Target, a PqqD family protein from Oscillospiraceae (possibly a single domain of it): MKIKDGFLVKKIVDDYLVVPTGDNIVDFAVAVSLNESGAFLWEQLKSDRTKEDLVRALMAEYEAVDNATAEKDVVEFISLLKSHGFLSE

Starting binder, a nanobody (VHH) of 116 residues: QVQLQESGGGLVQPGGSLRLSCAASGDISSFNVLGWYRQSPGKQRELVATIIPGVATVHVYSVKGRFTISRENAKNAWYLQMNSLKPEDTGVYYCHARDSYRRESWGQGTQVTVSS

Predicted complex (target, then binder):
């Protein structure tokens, strides 16, 4: 799975704002803000990744995150991206 | 079993503010997607905002900049701060929680009415 082209991420103080560009400006009905780990997962998904790849990457980057927490956050992040049409095939 | 209860709804004039609260009873530790939905008369229930704590928040564009979802870990609760309220914000607001296994819990709803 991979994020569609046409989005920028802008850091604003402690948050990361997802900004649609080009044709996506019209097509997306929601505003998404990411925390640090959300922005990390977003950057990983600029390349084709599996759920398992994302869980491993999150745990490698954040040593205090256990597997159960990482899996829950990754699954829900993927679900959020799918439900709002951010993912390409 | 988790039970959710909304509070903070009511009647307010346009331009006013309300803060909705969702209190959870029971063990909510497995629920990592928290949200607020609303249903206006004659319409389908729609997303207002959702939060994955520590990861992301989502707001529909119609409330962006006016509404803010937040979580308070110590109180087993989350909130919707609603500012600059408009008549089109009128409806029943439901809090919502979901875990990674797609088990869901809903509140019973609180009425928000924005009228002169």

The site combines a stretch of the target running from Phe28 to Asn35, much of it strand, with a helical face carrying Lys72, Asp73, Glu76, Phe77, Leu80 and His84. In the starting complex, binder Val55, Thr57, His59 and Tyr61 form main-chain hydrogen bonds with target Asn35, Ser33, Ala31 and Ala29, respectively. Side chains from all three CDRs meet the helical face. Residues are numbered sequentially along each chain, not by an antibody scheme. All structures and outcomes here are computed rather than measured, so a mutant's rank reflects only its predicted binding. Each mutant is made from the running best and compared with it.

The first mutant carries V55I in CDR2. Binder Val55 pairs its backbone with target Asn35 and rests its side chain against Asp73 and Phe77. The mutant ranks higher and becomes the running best. Ile55 keeps all of these contacts, although binder Gly54 loses a backbone hydrogen bond to target Ser37. Isoleucine retains the β-branching that suits an extended backbone, and its extra carbon probably fills the space beside the Phe77 ring more fully.

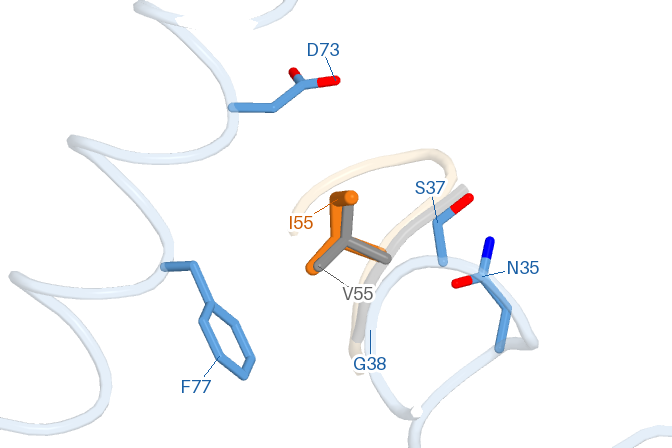
V55I beside target Asn35, Asp73 and Phe77, with the old side chain in gray, the new one in orange and target residues in blue. Here and below, any dashes link polar atoms that lie close in one sampled model; some don't hold up in repeat predictions, and the text doesn't count them.

The next replacement, I52V, shortens a CDR2 side chain that lies against target Glu76 and Leu80. This mutant ranks lower, and Ile52 stays. Val52 reaches Leu80 but no longer Glu76. Elsewhere, binder Asn32 gains a hydrogen bond to Glu76, and binder Val58 meets target Val32. The smaller side chain may cover the helix less well, a loss these gains apparently do not offset in this background.

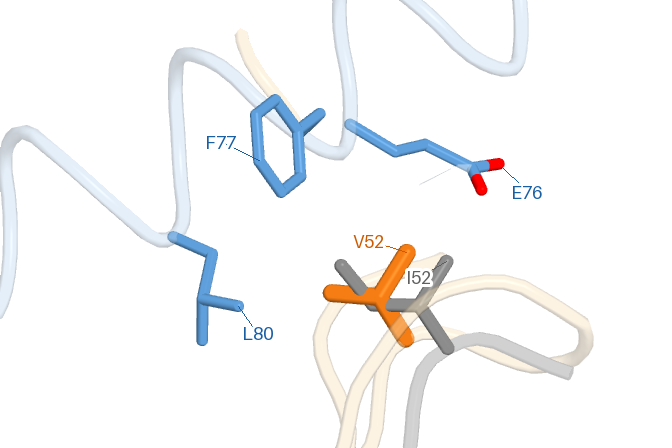
I52V with target Glu76, Phe77 and Leu80.

G54A and R98G are made together. Binder Gly54 hydrogen-bonds through its backbone to target Asn35, while Arg98 in CDR3 forms a salt bridge with target Glu76 and a hydrogen bond to Ser79. The double mutant ranks far lower and is dropped. No reliable binding arrangement emerges, so new contacts cannot be assigned. Alanine may strain a turn that needs glycine's freedom, and removing the arginine takes away a charge partner for Glu76, but the two effects cannot be separated.

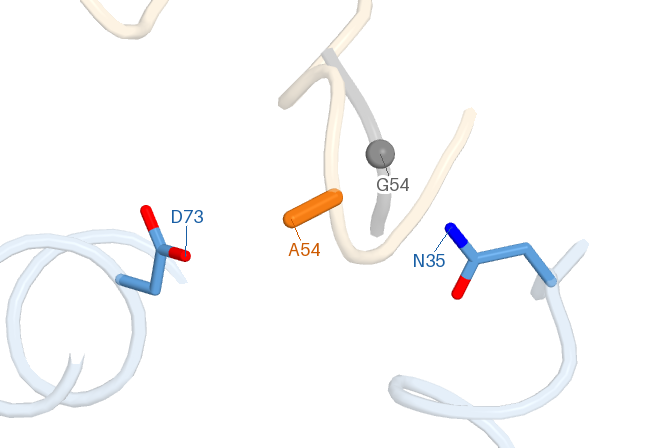
G54A with target Asn35 and Asp73.

Another mutant combines S30I in CDR1 with I52V. Binder Ser30 only grazes target Lys72, and Ile52 contacts Glu76 and Leu80. The pair ranks higher, and both replacements enter the running best. Ile30 has no consistent partner on the target, and Val52 again touches Leu80 alone. Binder Asn32 gains its hydrogen bond to Glu76, while binder Val33 and Val58 lose contact with target Glu76 and His84, respectively. Because I52V alone ranks lower on the same parent, S30I makes the difference, at least alongside Val52. The contacts do not explain why, though an effect on the shape of CDR1 is possible.

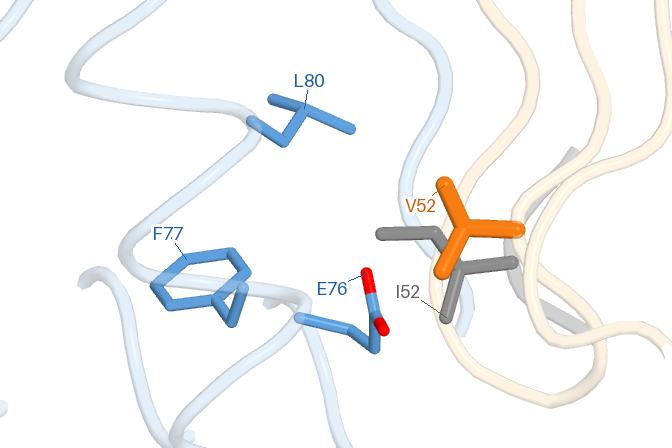
I52V, as part of the S30I and I52V mutant, with target Glu76, Phe77 and Leu80.

A56E places an acidic side chain in CDR2, where binder Ala56 lightly touches target Ser33, Leu34 and Leu80. The result ranks far lower, and alanine is kept. The prediction does not settle on a dependable complex. Position 56 lies between two residues whose backbones pair with the target, and it faces a largely nonpolar patch. Glutamate is probably too large for this space, and burying its charge would add to the cost.

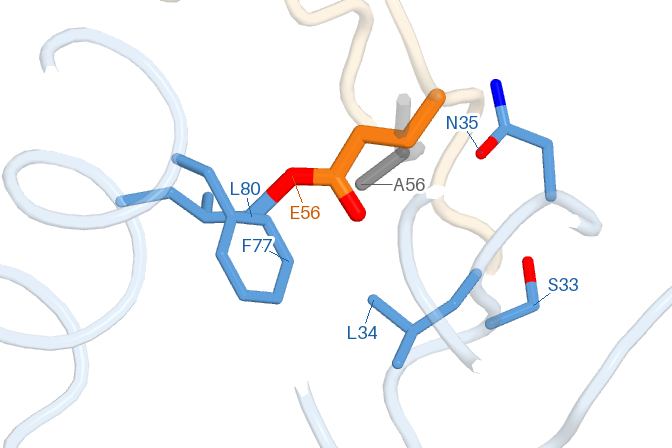
A56E with target Ser33, Leu34, Asn35, Phe77 and Leu80.

In CDR3, R102S replaces an arginine that makes only a glancing contact with target Ser79. A lower rank follows, leaving the running best unchanged. Ser102 makes no lasting contact with the target. Binder Asn32 also loses its contact with target Lys72, and binder Val58 its contact with Leu80. Arginine may contribute more than its light touch suggests, since it is long enough to reach the helix and brings positive charge near the acidic Glu76.

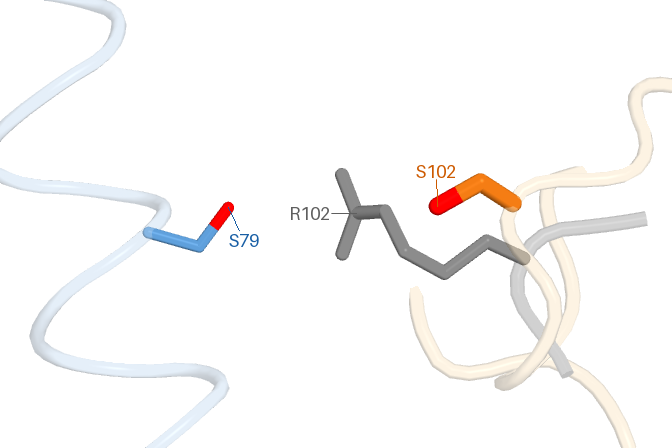
R102S with target Ser79.

V52Q puts a longer, polar residue where binder Val52 touches target Leu80. The mutant ranks about the same, and valine is retained. Gln52 hydrogen-bonds to the backbone of target Asp73 and lies against Glu76. Binder Val33 and Ser100 gain contacts with Glu76 and Lys72, respectively, and Arg102 forms a salt bridge with Glu76, but binder Asn32 loses its hydrogen bond to that residue. The position seems to accept either nonpolar or polar contact with the helix, with gains and losses roughly cancelling.

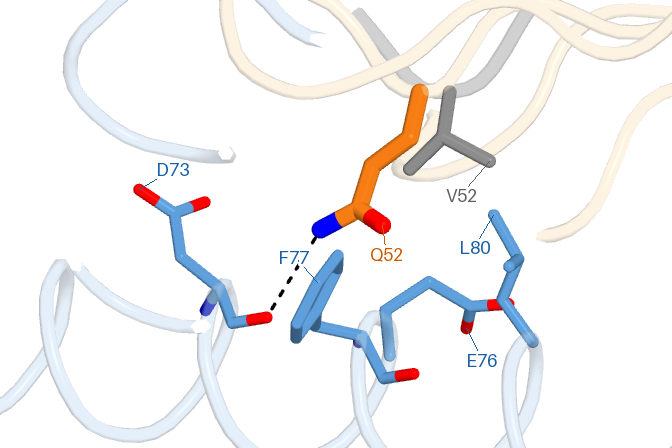
V52Q with target Asp73, Glu76, Phe77 and Leu80.

The next mutant pairs N32M with G54S. Binder Asn32 sits against target Lys72 and Glu76 and hydrogen-bonds to the latter, while Gly54 makes its backbone bond to Asn35. Together the replacements rank far lower, and neither is kept. Met32 still touches both residues but cannot supply the hydrogen bond. Ser54 keeps the Asn35 bond and adds others to target Ser37 and Asp73. Binder Ala56 also gains contact with Leu34, and Arg102 a salt bridge with Glu76. These additions may be outweighed by the loss of a polar partner for Glu76, by strain in the turn, or by both. Glycine has now been replaced in two low-ranking mutants, though never alone.

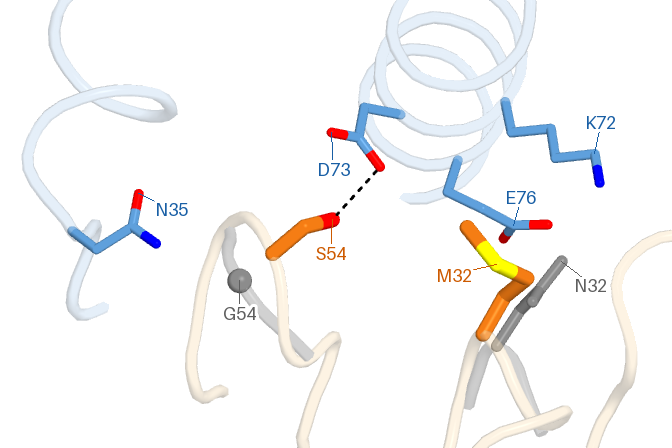
N32M and G54S with target Asn35, Lys72, Asp73 and Glu76.

P53V changes a CDR2 proline that has no persistent contact with the target. This mutant ranks higher and takes over as the running best. Val53 only brushes target Lys72 and Asp73. Binder Ala56 now rests against Leu34 and Arg102 hydrogen-bonds to Ser79, while Val58 loses contact with Leu80. With so little direct contact, the benefit is probably indirect: valine may let the loop settle differently while preserving nonpolar bulk similar to proline's.

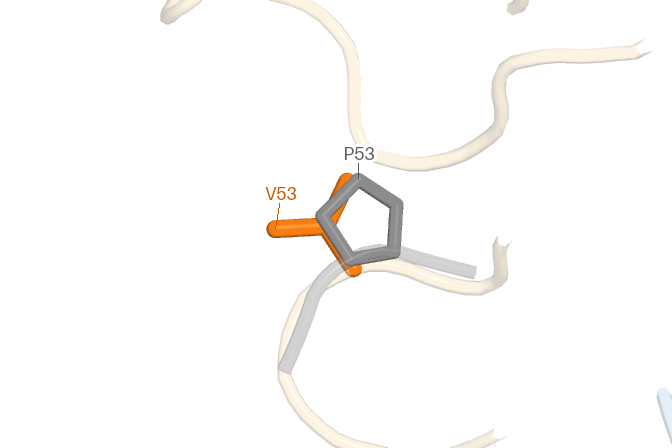
P53V, with no target residue near enough to be drawn.

A56M introduces a long nonpolar side chain where binder Ala56 meets target Leu34. It ranks far lower and is not carried forward. Met56 contacts a different set of target residues: Ser37, Gly38, Leu41, Leu58, Asp73, Val74 and Phe77. Binder Val52 and Val60 gain contacts with target Leu80 and Val30, but binder Asn32 loses its Lys72 contact and Glu76 hydrogen bond, and binder Val58 leaves target Val32. Methionine appears to fit only by rearranging the interface. Since charged and uncharged replacements both fare poorly, size is the likely limit here.

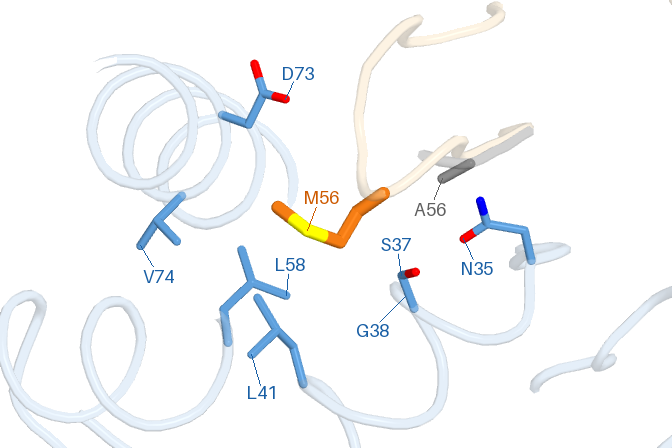
A56M with target Asn35, Ser37, Gly38, Leu41, Leu58, Asp73 and Val74, with the old binder laid onto the new pose.

V58L enlarges a binder side chain that contacts target Val30 and Val32. The mutant ranks lower, so valine remains. The new leucine keeps both contacts and also reaches target Leu80 and His84, and binder Val52 regains Leu80. Wider contact thus brings no predicted benefit. Leucine may crowd the space between strand and helix, or support the extended backbone less well than β-branched valine.

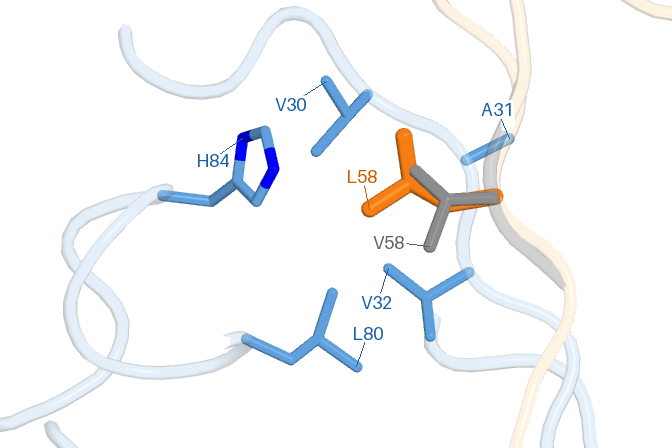
V58L with target Val30, Ala31, Val32, Leu80 and His84.

V33S and T57D are tested as a pair. Binder Val33 just reaches target Glu76, and Thr57 pairs its backbone with target Ser33. This combination ranks far lower and is set aside. The binder shifts on the target, and Asp57 now touches and pairs with Asn35 instead of Ser33. Binder Ile55 makes new backbone bonds to Asn35 and Ser37 and touches target Leu58. The new serine at binder position 33 has no stable contact, and binder Asn32 loses its hold on Lys72 and Glu76. Aspartate is a poor strand former and may put the pairing out of register, although V33S could also contribute.

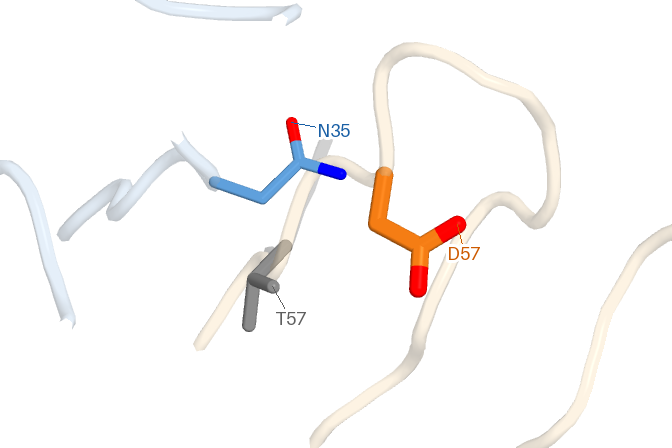
T57D with target Asn35, with the old binder laid onto the new pose.

H59A trims a binder residue whose backbone pairs with target Ala31. The rank is essentially unchanged, and the running best keeps histidine. Ala59 makes the same main-chain bond, and no other contacts change. The position evidently acts through its backbone, with little need for the imidazole ring.

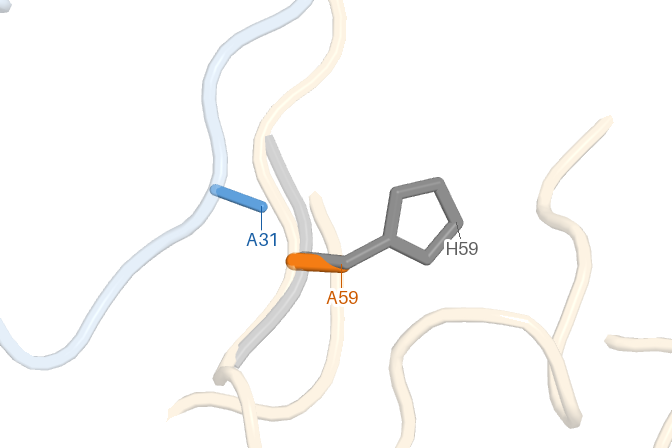
H59A with target Ala31.

T57L alters the binder threonine that bonds, main chain to main chain, with target Ser33. The mutant falls far lower in rank and is discarded. Its placement on the target is too uncertain for contacts to be read. This single replacement shows that a residue bonding through its backbone can still depend on its side chain. Both leucine and aspartate lack threonine's β-branch and hydroxyl, which may help hold this segment in shape for pairing.

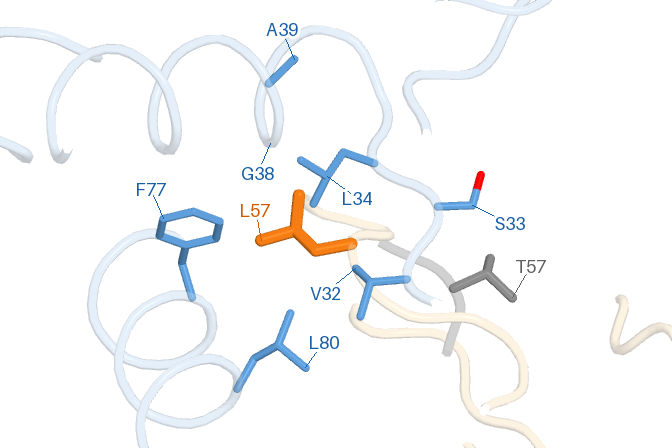
T57L laid onto the earlier design's pose, with target Val32, Ser33, Leu34, Gly38, Ala39, Phe77 and Leu80.

V53S substitutes a small polar residue for the binder valine that skims target Lys72 and Asp73. It ranks far lower, and Val53 is retained. Ser53 makes no regular contact with the target, but losing such slight contacts hardly explains so large a drop. Proline and valine are both nonpolar and both restrict the backbone, so serine may leave the loop too flexible or poorly supported.

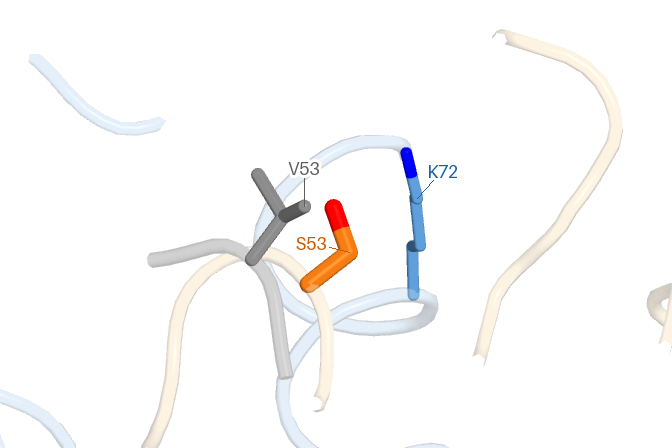
V53S with target Lys72.

V58E is combined with R102N. Binder Val58 lies against target Val30 and Val32, and Arg102 hydrogen-bonds to target Ser79. The double mutant ranks far lower, and the running best stands. No trustworthy complex is predicted. Glutamate would bring charge and extra length to a nonpolar patch, while asparagine may be too short to reach Ser79. Other replacements at each position rank lower on their own, so either or both could be responsible.

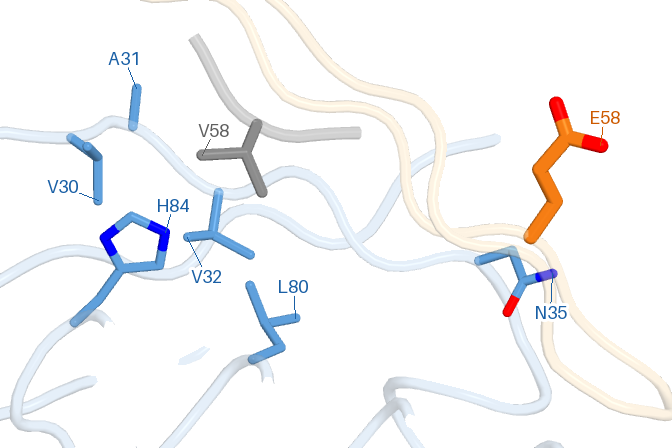
V58E laid onto the earlier design's pose, with target Val30, Ala31, Val32, Asn35, Leu80 and His84.

The best design overall carries S30I, I52V, P53V and V55I. It ranks far higher than the starting nanobody, and its interface is predicted with confidence.

Final sequence: QVQLQESGGGLVQPGGSLRLSCAASGDISIFNVLGWYRQSPGKQRELVATIVVGIATVHVYSVKGRFTISRENAKNAWYLQMNSLKPEDTGVYYCHARDSYRRESWGQGTQVTVSS

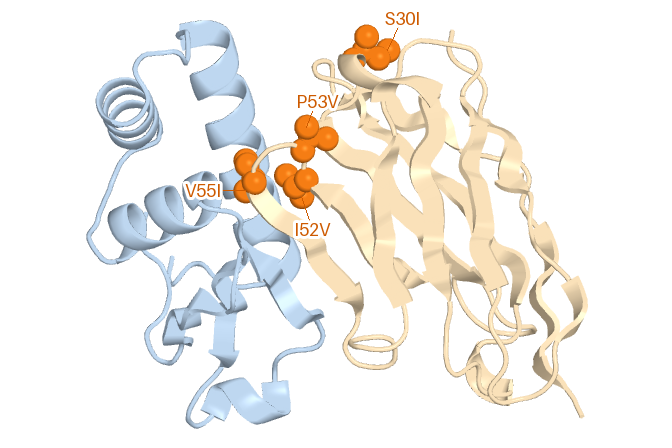
The whole final complex, with the target in pale blue, the binder in pale orange and the side chains that differ from the start as orange spheres.

The predictions favor a binder that lays an extended segment along the target's strand, with binder positions 55, 57, 59 and 61 pairing through the backbone with target Asn35, Ser33, Ala31 and Ala29. Along this segment they favor isoleucine at 55 against target Phe77, a small alanine at 56 against Leu34, threonine at 57, and valine at 58 against Val30 and Val32. Position 59 accepts histidine or alanine. Framework Tyr61 covers target residues 28 to 31 and Lys64 touches Ala31, though neither is varied.

On the helix, the favored design gives target Glu76 polar partners in binder Asn32 and Arg98, and reaches Ser79 with Arg102. Of these, only Arg102 is tested alone, and Gly54 is likewise supported only by double mutants. Position 52 accepts valine or glutamine once Ile30 is present. Ile30 and Val53 are favored despite little or no target contact, perhaps because they shape their loops. The predictions disfavor larger side chains at 56 and 58, leucine at 57, serine at 53 or 102, and probably acidic residues from 56 to 58. Extra contacts bring no assured gain, especially when they come with a disturbed strand pairing or a loss of the polar bonds to Glu76.